# Shaping a minibinder against a cupin type-2 domain

A methionine in a loop near the end of the target chain offers a flexible, nonpolar side chain for a binder to pack against. Around it lie a histidine, proline and phenylalanine from another loop, and strands bearing polar and charged groups. The target is a cupin type-2 domain-containing protein, and the sequence here may be just one domain of it.

Target sequence: MDRETFEAELKRDGYDIQTNTTPGVKVNPEHSHPFDVRAMVVQGALTLTREGASRTYRAGETFTMPKGCLHSESYGPEGAVTLFGRKMS

Starting binder, 93 residues: SNEAKREARKLVREGKRLIEEAEEAIEAGDRERLRELYRKFISVINLLKDLHDLIKSIAEKNGDKSADKFLKRLQGFINKFKGVAKRIKKRLQ

All structures here are computed, and each outcome reflects a prediction about the interface, not a measured affinity.

The starting binder meets the target with two helices. Helix 1 touches the target's P34, K67 and M88, while helix 2 runs from H33, P34 and F35 past M88 to D16 and Q18. Each design changes one binder residue in the template, meaning the best design so far.

## Design 1

The change is E to D at position 7 in helix 1, where the glutamate rests against the target's P34. Predicted affinity falls, and the starting binder remains the template. The variant cannot be placed with confidence, so its contacts are unknown. Aspartate keeps the charge but is a methylene shorter, which suggests that reach matters here.

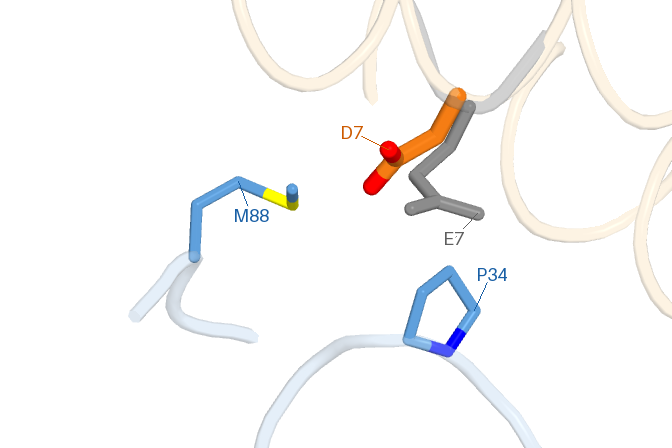
E to D at position 7 near target P34 and M88, with the old side chain in gray, the new one in orange and target residues in blue. These views use one predicted model apiece and draw its polar contacts as dashes; the discussion ignores those that don't recur across predictions.

## Design 2

A to S at position 4 adds a hydroxyl to a helix 1 residue that touches the target's M88. Predicted affinity rises sharply, and this design becomes the template. Serine still touches M88. Elsewhere, binder D50 gains a hydrogen bond to target H33, while binder E7 loses contact with P34 and binder L51 with F35. A small shift in how the helices sit may be responsible, since the serine's own contact does not explain the gain.

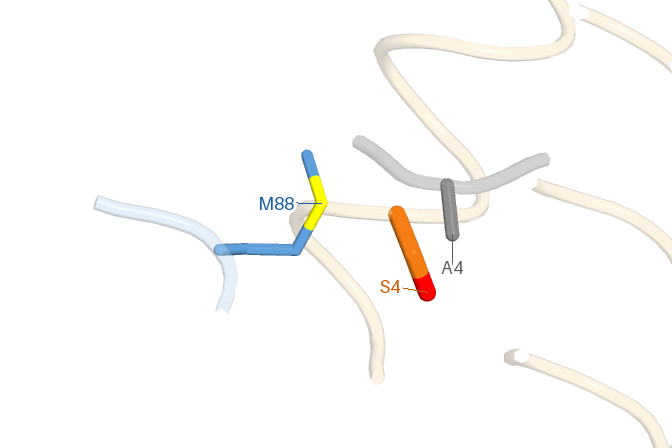
A to S at position 4, beside target M88.

## Design 3

In helix 2, L to F at position 51 replaces a leucine lying against the target's P34 and M88. The result is a large fall in predicted affinity, with no reliable model of the complex. The rigid aromatic ring is probably too bulky for the space that leucine fills.

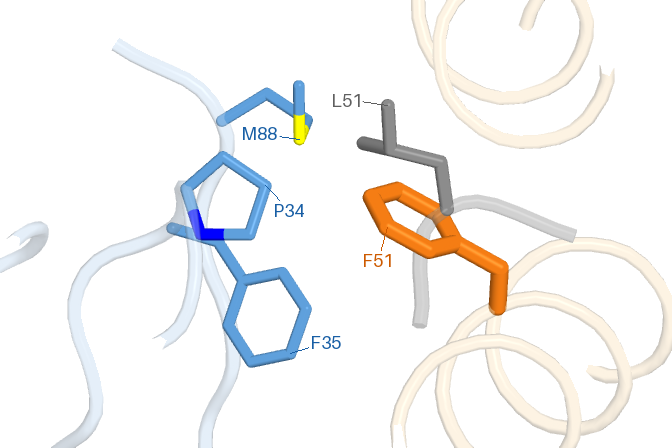
L to F at position 51, with target P34, F35 and M88.

## Design 4

E to A at position 3 trims a helix 1 glutamate whose contact in the template is the target's M88. Predicted affinity rises, and the change is carried forward alongside S4. Alanine keeps the M88 contact, and binder D53 gains a salt bridge to target R86. A methyl group appears sufficient beside the methionine, and the benefit may come partly from that new charge pair.

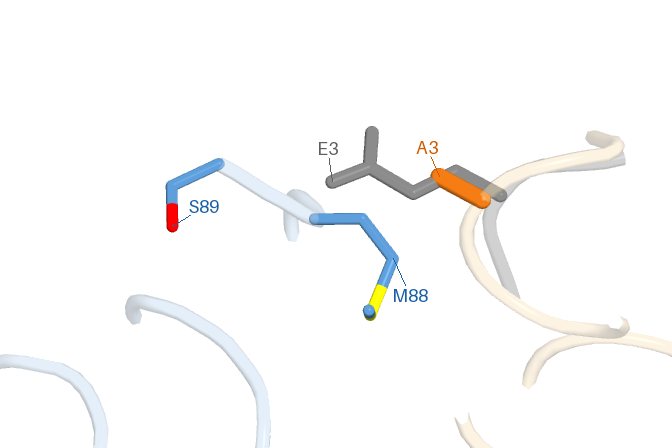
E to A at position 3, near target M88 and S89.

## Design 5

The binder's L54 sits on helix 2 among the target's D16, F35, R86 and M88. With L to V at position 54, predicted affinity falls steeply. No dependable pose emerges. Valine is still nonpolar, but it is shorter and branches next to the backbone, so it probably cannot fill the space toward F35 and M88.

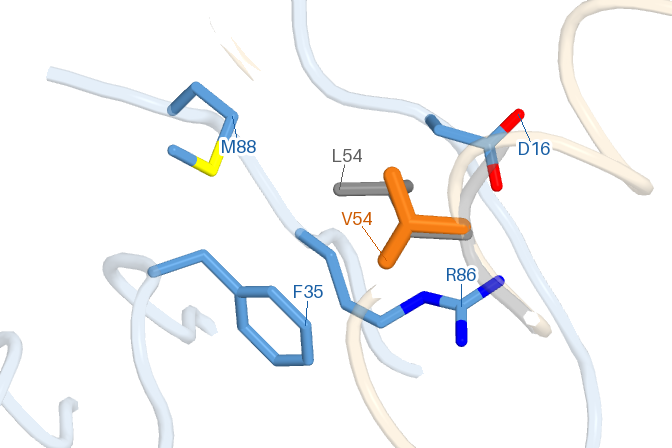
L to V at position 54, laid onto the template's pose among target D16, F35, R86 and M88.

## Design 6

L to Q at position 54 puts an amide where leucine meets the target's D16, F35, R86 and M88. Again predicted affinity falls a long way, and the binder's placement is uncertain. Glutamine has enough length, but burying its polar end against phenylalanine and methionine likely costs hydrogen bonds to water without replacing them.

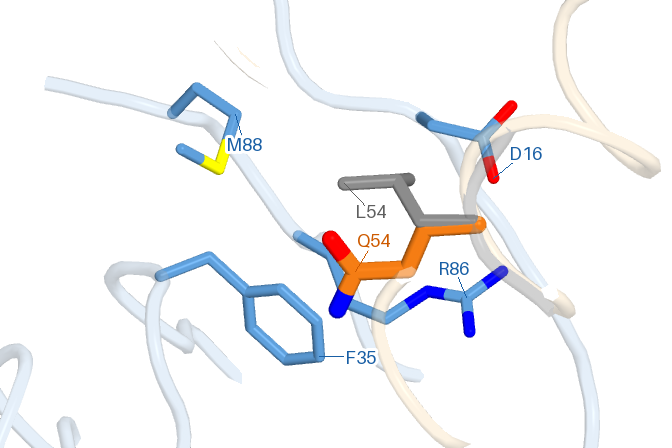
L to Q at position 54, overlaid on the template's pose with target D16, F35, R86 and M88.

## Design 7

L to R at position 54 swaps the same leucine, in contact with target D16, F35, R86 and M88, for a long cation. Predicted affinity falls heavily, and the complex cannot be modelled convincingly. Although arginine could in principle pair with D16, it would probably crowd the nonpolar side chains and bring its charge close to R86.

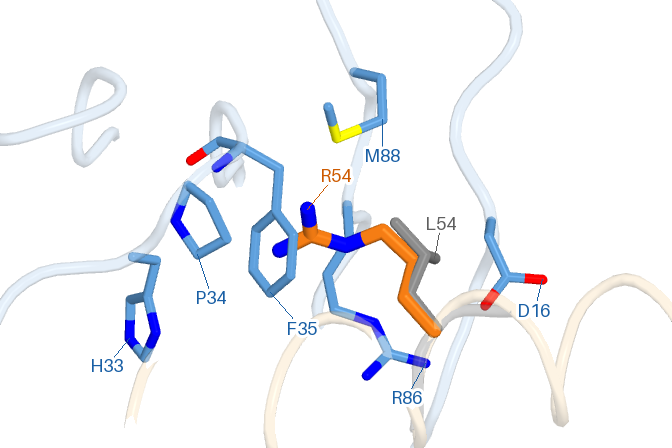
R in place of L at position 54, laid onto the template's pose with target D16, H33, P34, F35, R86 and M88.

## Design 8

One turn along helix 2, I to Q at position 58 replaces an isoleucine that leans on the target's D16. The fall in predicted affinity is large, and there is no trustworthy pose to inspect. The D16 contact alone hardly explains this. Isoleucine's nonpolar, branched shape may also support the binder's own packing.

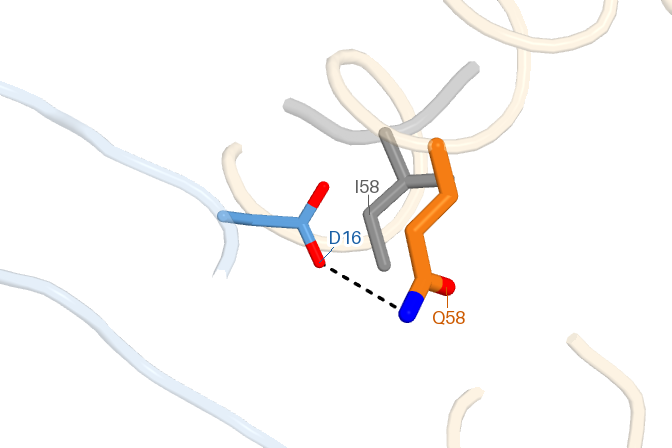
I to Q at position 58, beside target D16.

## Design 9

S to Y at position 57 exchanges a helix 2 serine, hydrogen bonded to the target's D16, for a phenol. Predicted affinity falls far below the template's, and the binding geometry is unresolved. Tyrosine carries its hydroxyl at the far end of a stiff ring, which likely overshoots D16 and crowds the target's strand.

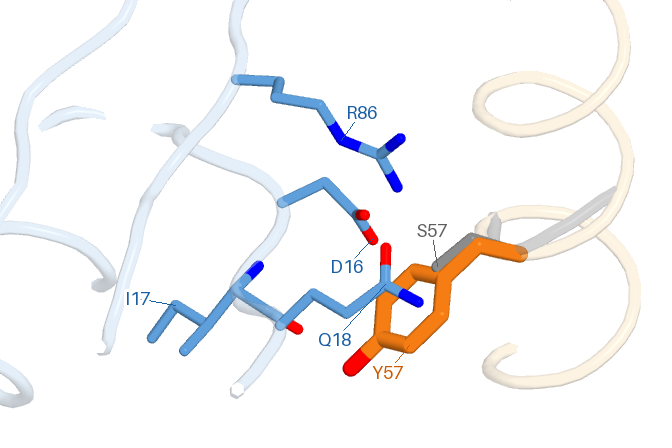
S to Y at position 57, superimposed on the template's pose with target D16, I17, Q18 and R86.

## Design 10

Earlier in helix 2, L to Q at position 47 replaces a leucine touching the target's H33 and P34. Predicted affinity rises, so the template now carries A3, S4 and Q47. Glutamine keeps the contact with P34 but not with H33, and binder S57 gains a hydrogen bond to target Q18. This end of the interface may be exposed enough to suit a polar residue, and the distant bond hints that the helix settles a little differently.

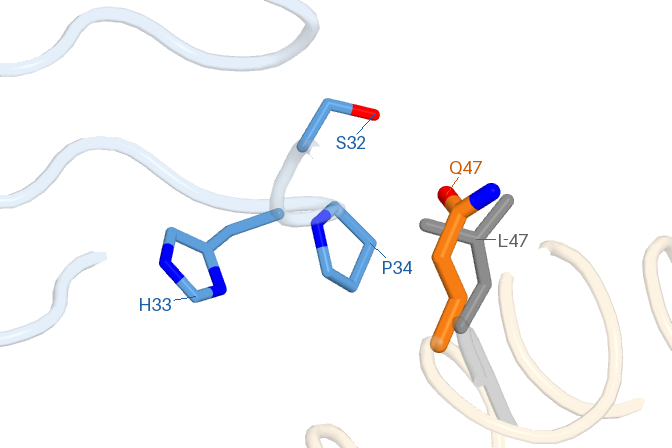
L to Q at position 47, alongside target S32, H33 and P34.

## Design 11

S to Q at position 57 lengthens a side chain that now hydrogen bonds to both D16 and Q18 of the target. Predicted affinity falls. Glutamine rests against Q18 and forms hydrogen bonds to the target's R86 and the backbone of I17. These new bonds apparently do not make up for the close fit of serine to D16 and Q18.

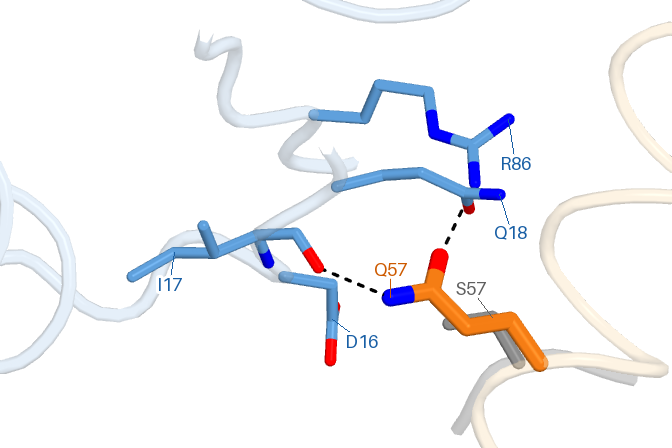
S to Q at position 57, with target D16, I17, Q18 and R86.

## Design 12

Back in helix 1, S to F at position 4 puts an aromatic ring where serine touches the target's M88. A steep fall in predicted affinity follows, with no credible placement of the binder. Phenylalanine often packs well with methionine, but here the helix probably lies too close to leave room for it.

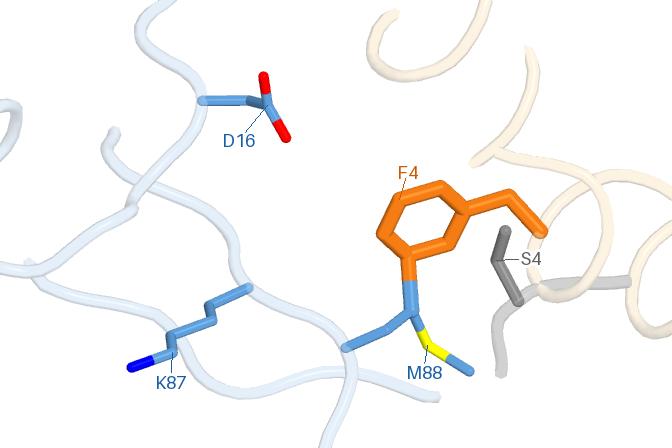
S to F at position 4, near target D16, K87 and M88.

## Design 13

D to Y at position 53 replaces the helix 2 aspartate that forms a salt bridge with the target's R86. Predicted affinity falls sharply, and the variant's contacts cannot be assigned. Tyrosine both removes the charge and adds bulk, and this design alone cannot separate the two effects.

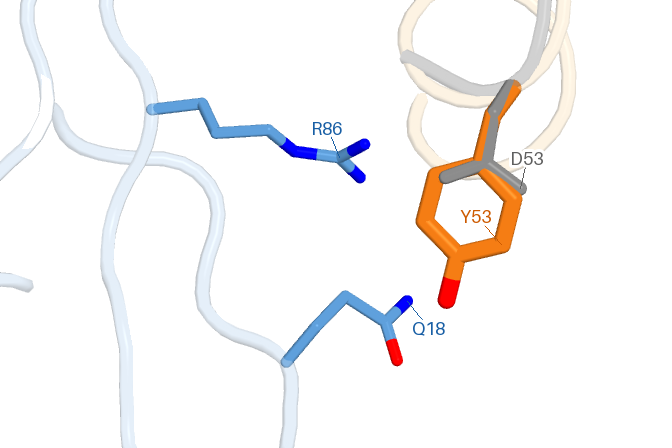
D to Y at position 53, laid onto the template's pose with target Q18 and R86.

## Design 14

D to S at position 53 trades that same salt bridge partner of target R86 for a small, neutral residue. Predicted affinity holds about level, and the template keeps D53. Serine makes a hydrogen bond to R86. A compact polar partner therefore seems sufficient, which points to bulk as the likelier problem with tyrosine.

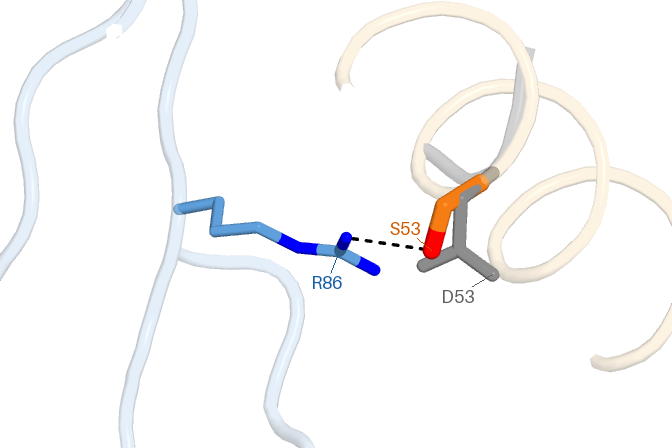
D to S at position 53, beside target R86.

## Design 15

L to R at position 54 is now made in the template containing Q47, where the leucine still contacts target D16, F35, R86 and M88. Predicted affinity again falls by a wide margin, and the pose is unreliable. Together with valine and glutamine, this suggests that the site needs both the reach and the nonpolar character of leucine.

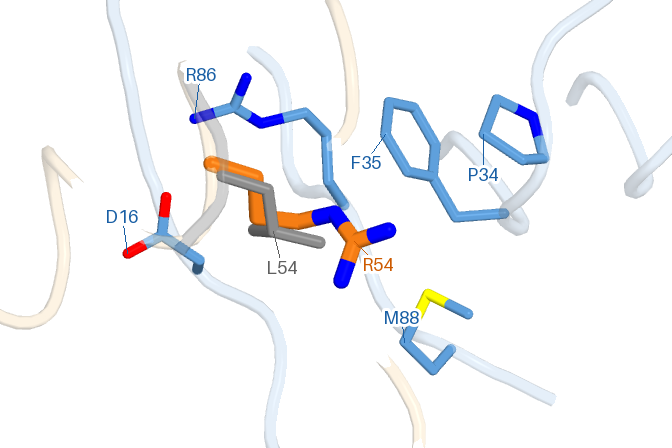
L to R at position 54, overlaid on the template's pose with target D16, P34, F35, R86 and M88.

## Design 16

S to A at position 4 restores the starting residue where serine meets the target's M88. Predicted affinity is essentially unchanged, and S4 stays in the template. Alanine touches M88 as well. The large advantage of serine in design 2 thus seems to depend on context: with A3 and Q47 present, either small residue serves.

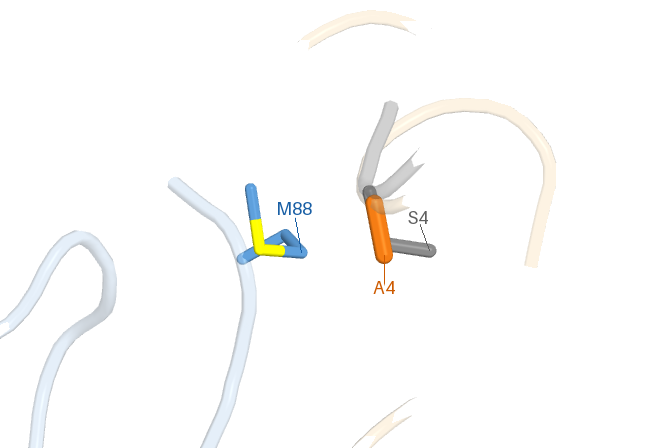
S to A at position 4, next to target M88.

## Design 17

I to H at position 58 sets an imidazole ring where isoleucine lies against the target's D16. Predicted affinity falls greatly. Histidine only grazes D16, and the salt bridge between binder D53 and target R86 disappears. Like glutamine, this more polar residue probably fails to reproduce the isoleucine packing that holds this stretch of helix 2 in position.

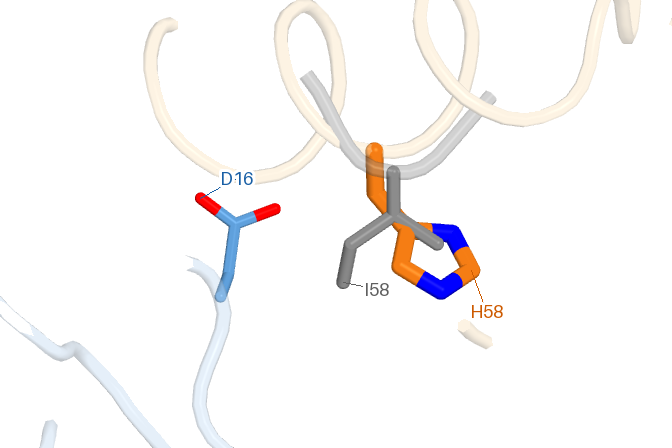
I to H at position 58, with target D16.

## Design 18

L to Y at position 51 replaces the leucine in contact with the target's P34 and M88. Predicted affinity falls steeply, leaving no clear picture of the complex. Since phenylalanine fares similarly, the size and flat shape of the ring are a likelier cause than the hydroxyl.

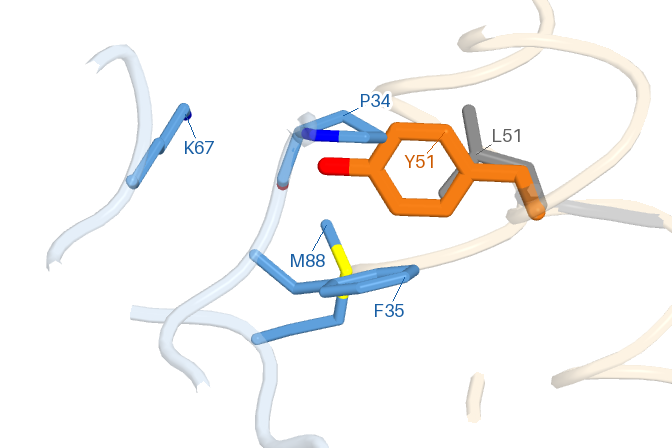
L to Y at position 51, superimposed on the template's pose with target P34, F35, K67 and M88.

## Design 19

S to R at position 57 introduces a positive charge where serine hydrogen bonds to the target's D16 and Q18. The outcome is a fall in predicted affinity. Arginine lies against both residues, forms a salt bridge with D16 and hydrogen bonds to the backbone of target I17, but it also comes close to the positive R86. Binder I58 loses its D16 contact and binder K61 its bond to the I17 backbone, while binder E7 gains a salt bridge to target K67. Repulsion and displaced neighbours plausibly outweigh the new charge pairs.

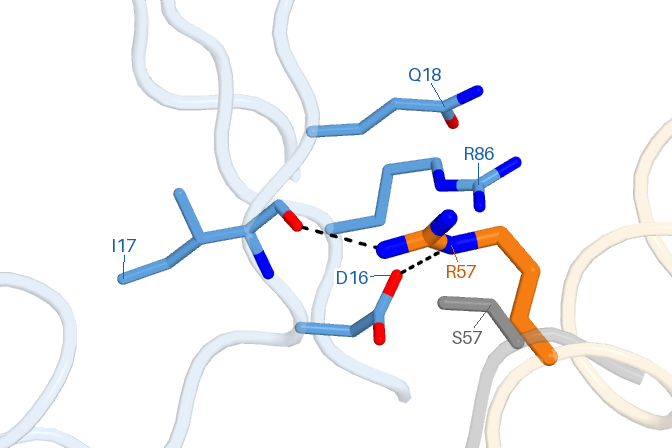
S to R at position 57, among target D16, I17, Q18 and R86.

## The best design

Design 10 is the best overall, combining E to A at position 3, A to S at position 4 and L to Q at position 47. Its predicted affinity is far above that of the starting binder, and its interface is modelled with confidence.

Final sequence: SNASKREARKLVREGKRLIEEAEEAIEAGDRERLRELYRKFISVINQLKDLHDLIKSIAEKNGDKSADKFLKRLQGFINKFKGVAKRIKKRLQ

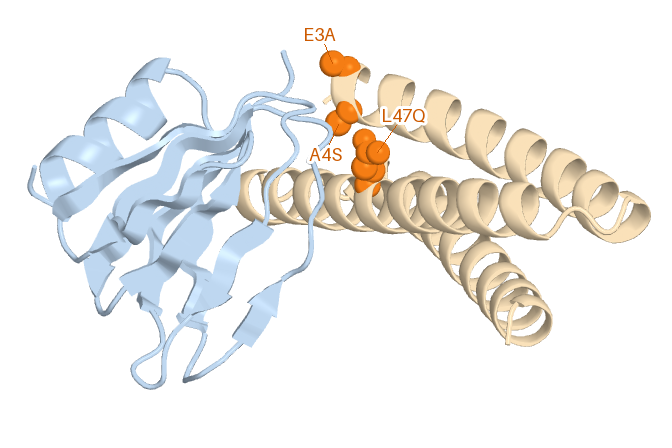
The whole final complex, with the target in pale blue, the binder in pale orange and the side chains that differ from the start as orange spheres.

## What this target wants from a binder

The predictions favor an aliphatic core on helix 2. Binder L51 lies against the target's P34 and M88, L54 sits among D16, F35, R86 and M88, and I58 rests on D16. Every replacement tried at these positions brings a large fall in predicted affinity.

Around that core, the predictions favor polar side chains of the appropriate length. Binder S57 bonds to target D16 and Q18, and either aspartate or serine at position 53 can partner target R86. Glutamine is preferred to leucine at position 47, beside target P34. Binder D50 bonds to target H33, and binder K61 to D16 and the I17 backbone, although neither position is tested by a change.

On helix 1, small residues suit the approach to target M88: alanine at position 3, and serine or alanine at position 4. At position 7, glutamate is favored over the shorter aspartate.

The predictions argue against aromatic rings at positions 4, 51, 53 and 57, against shorter, polar or charged residues at 54, and against polar residues at 58. They also disfavor long side chains at 57, even those that form new hydrogen bonds or salt bridges.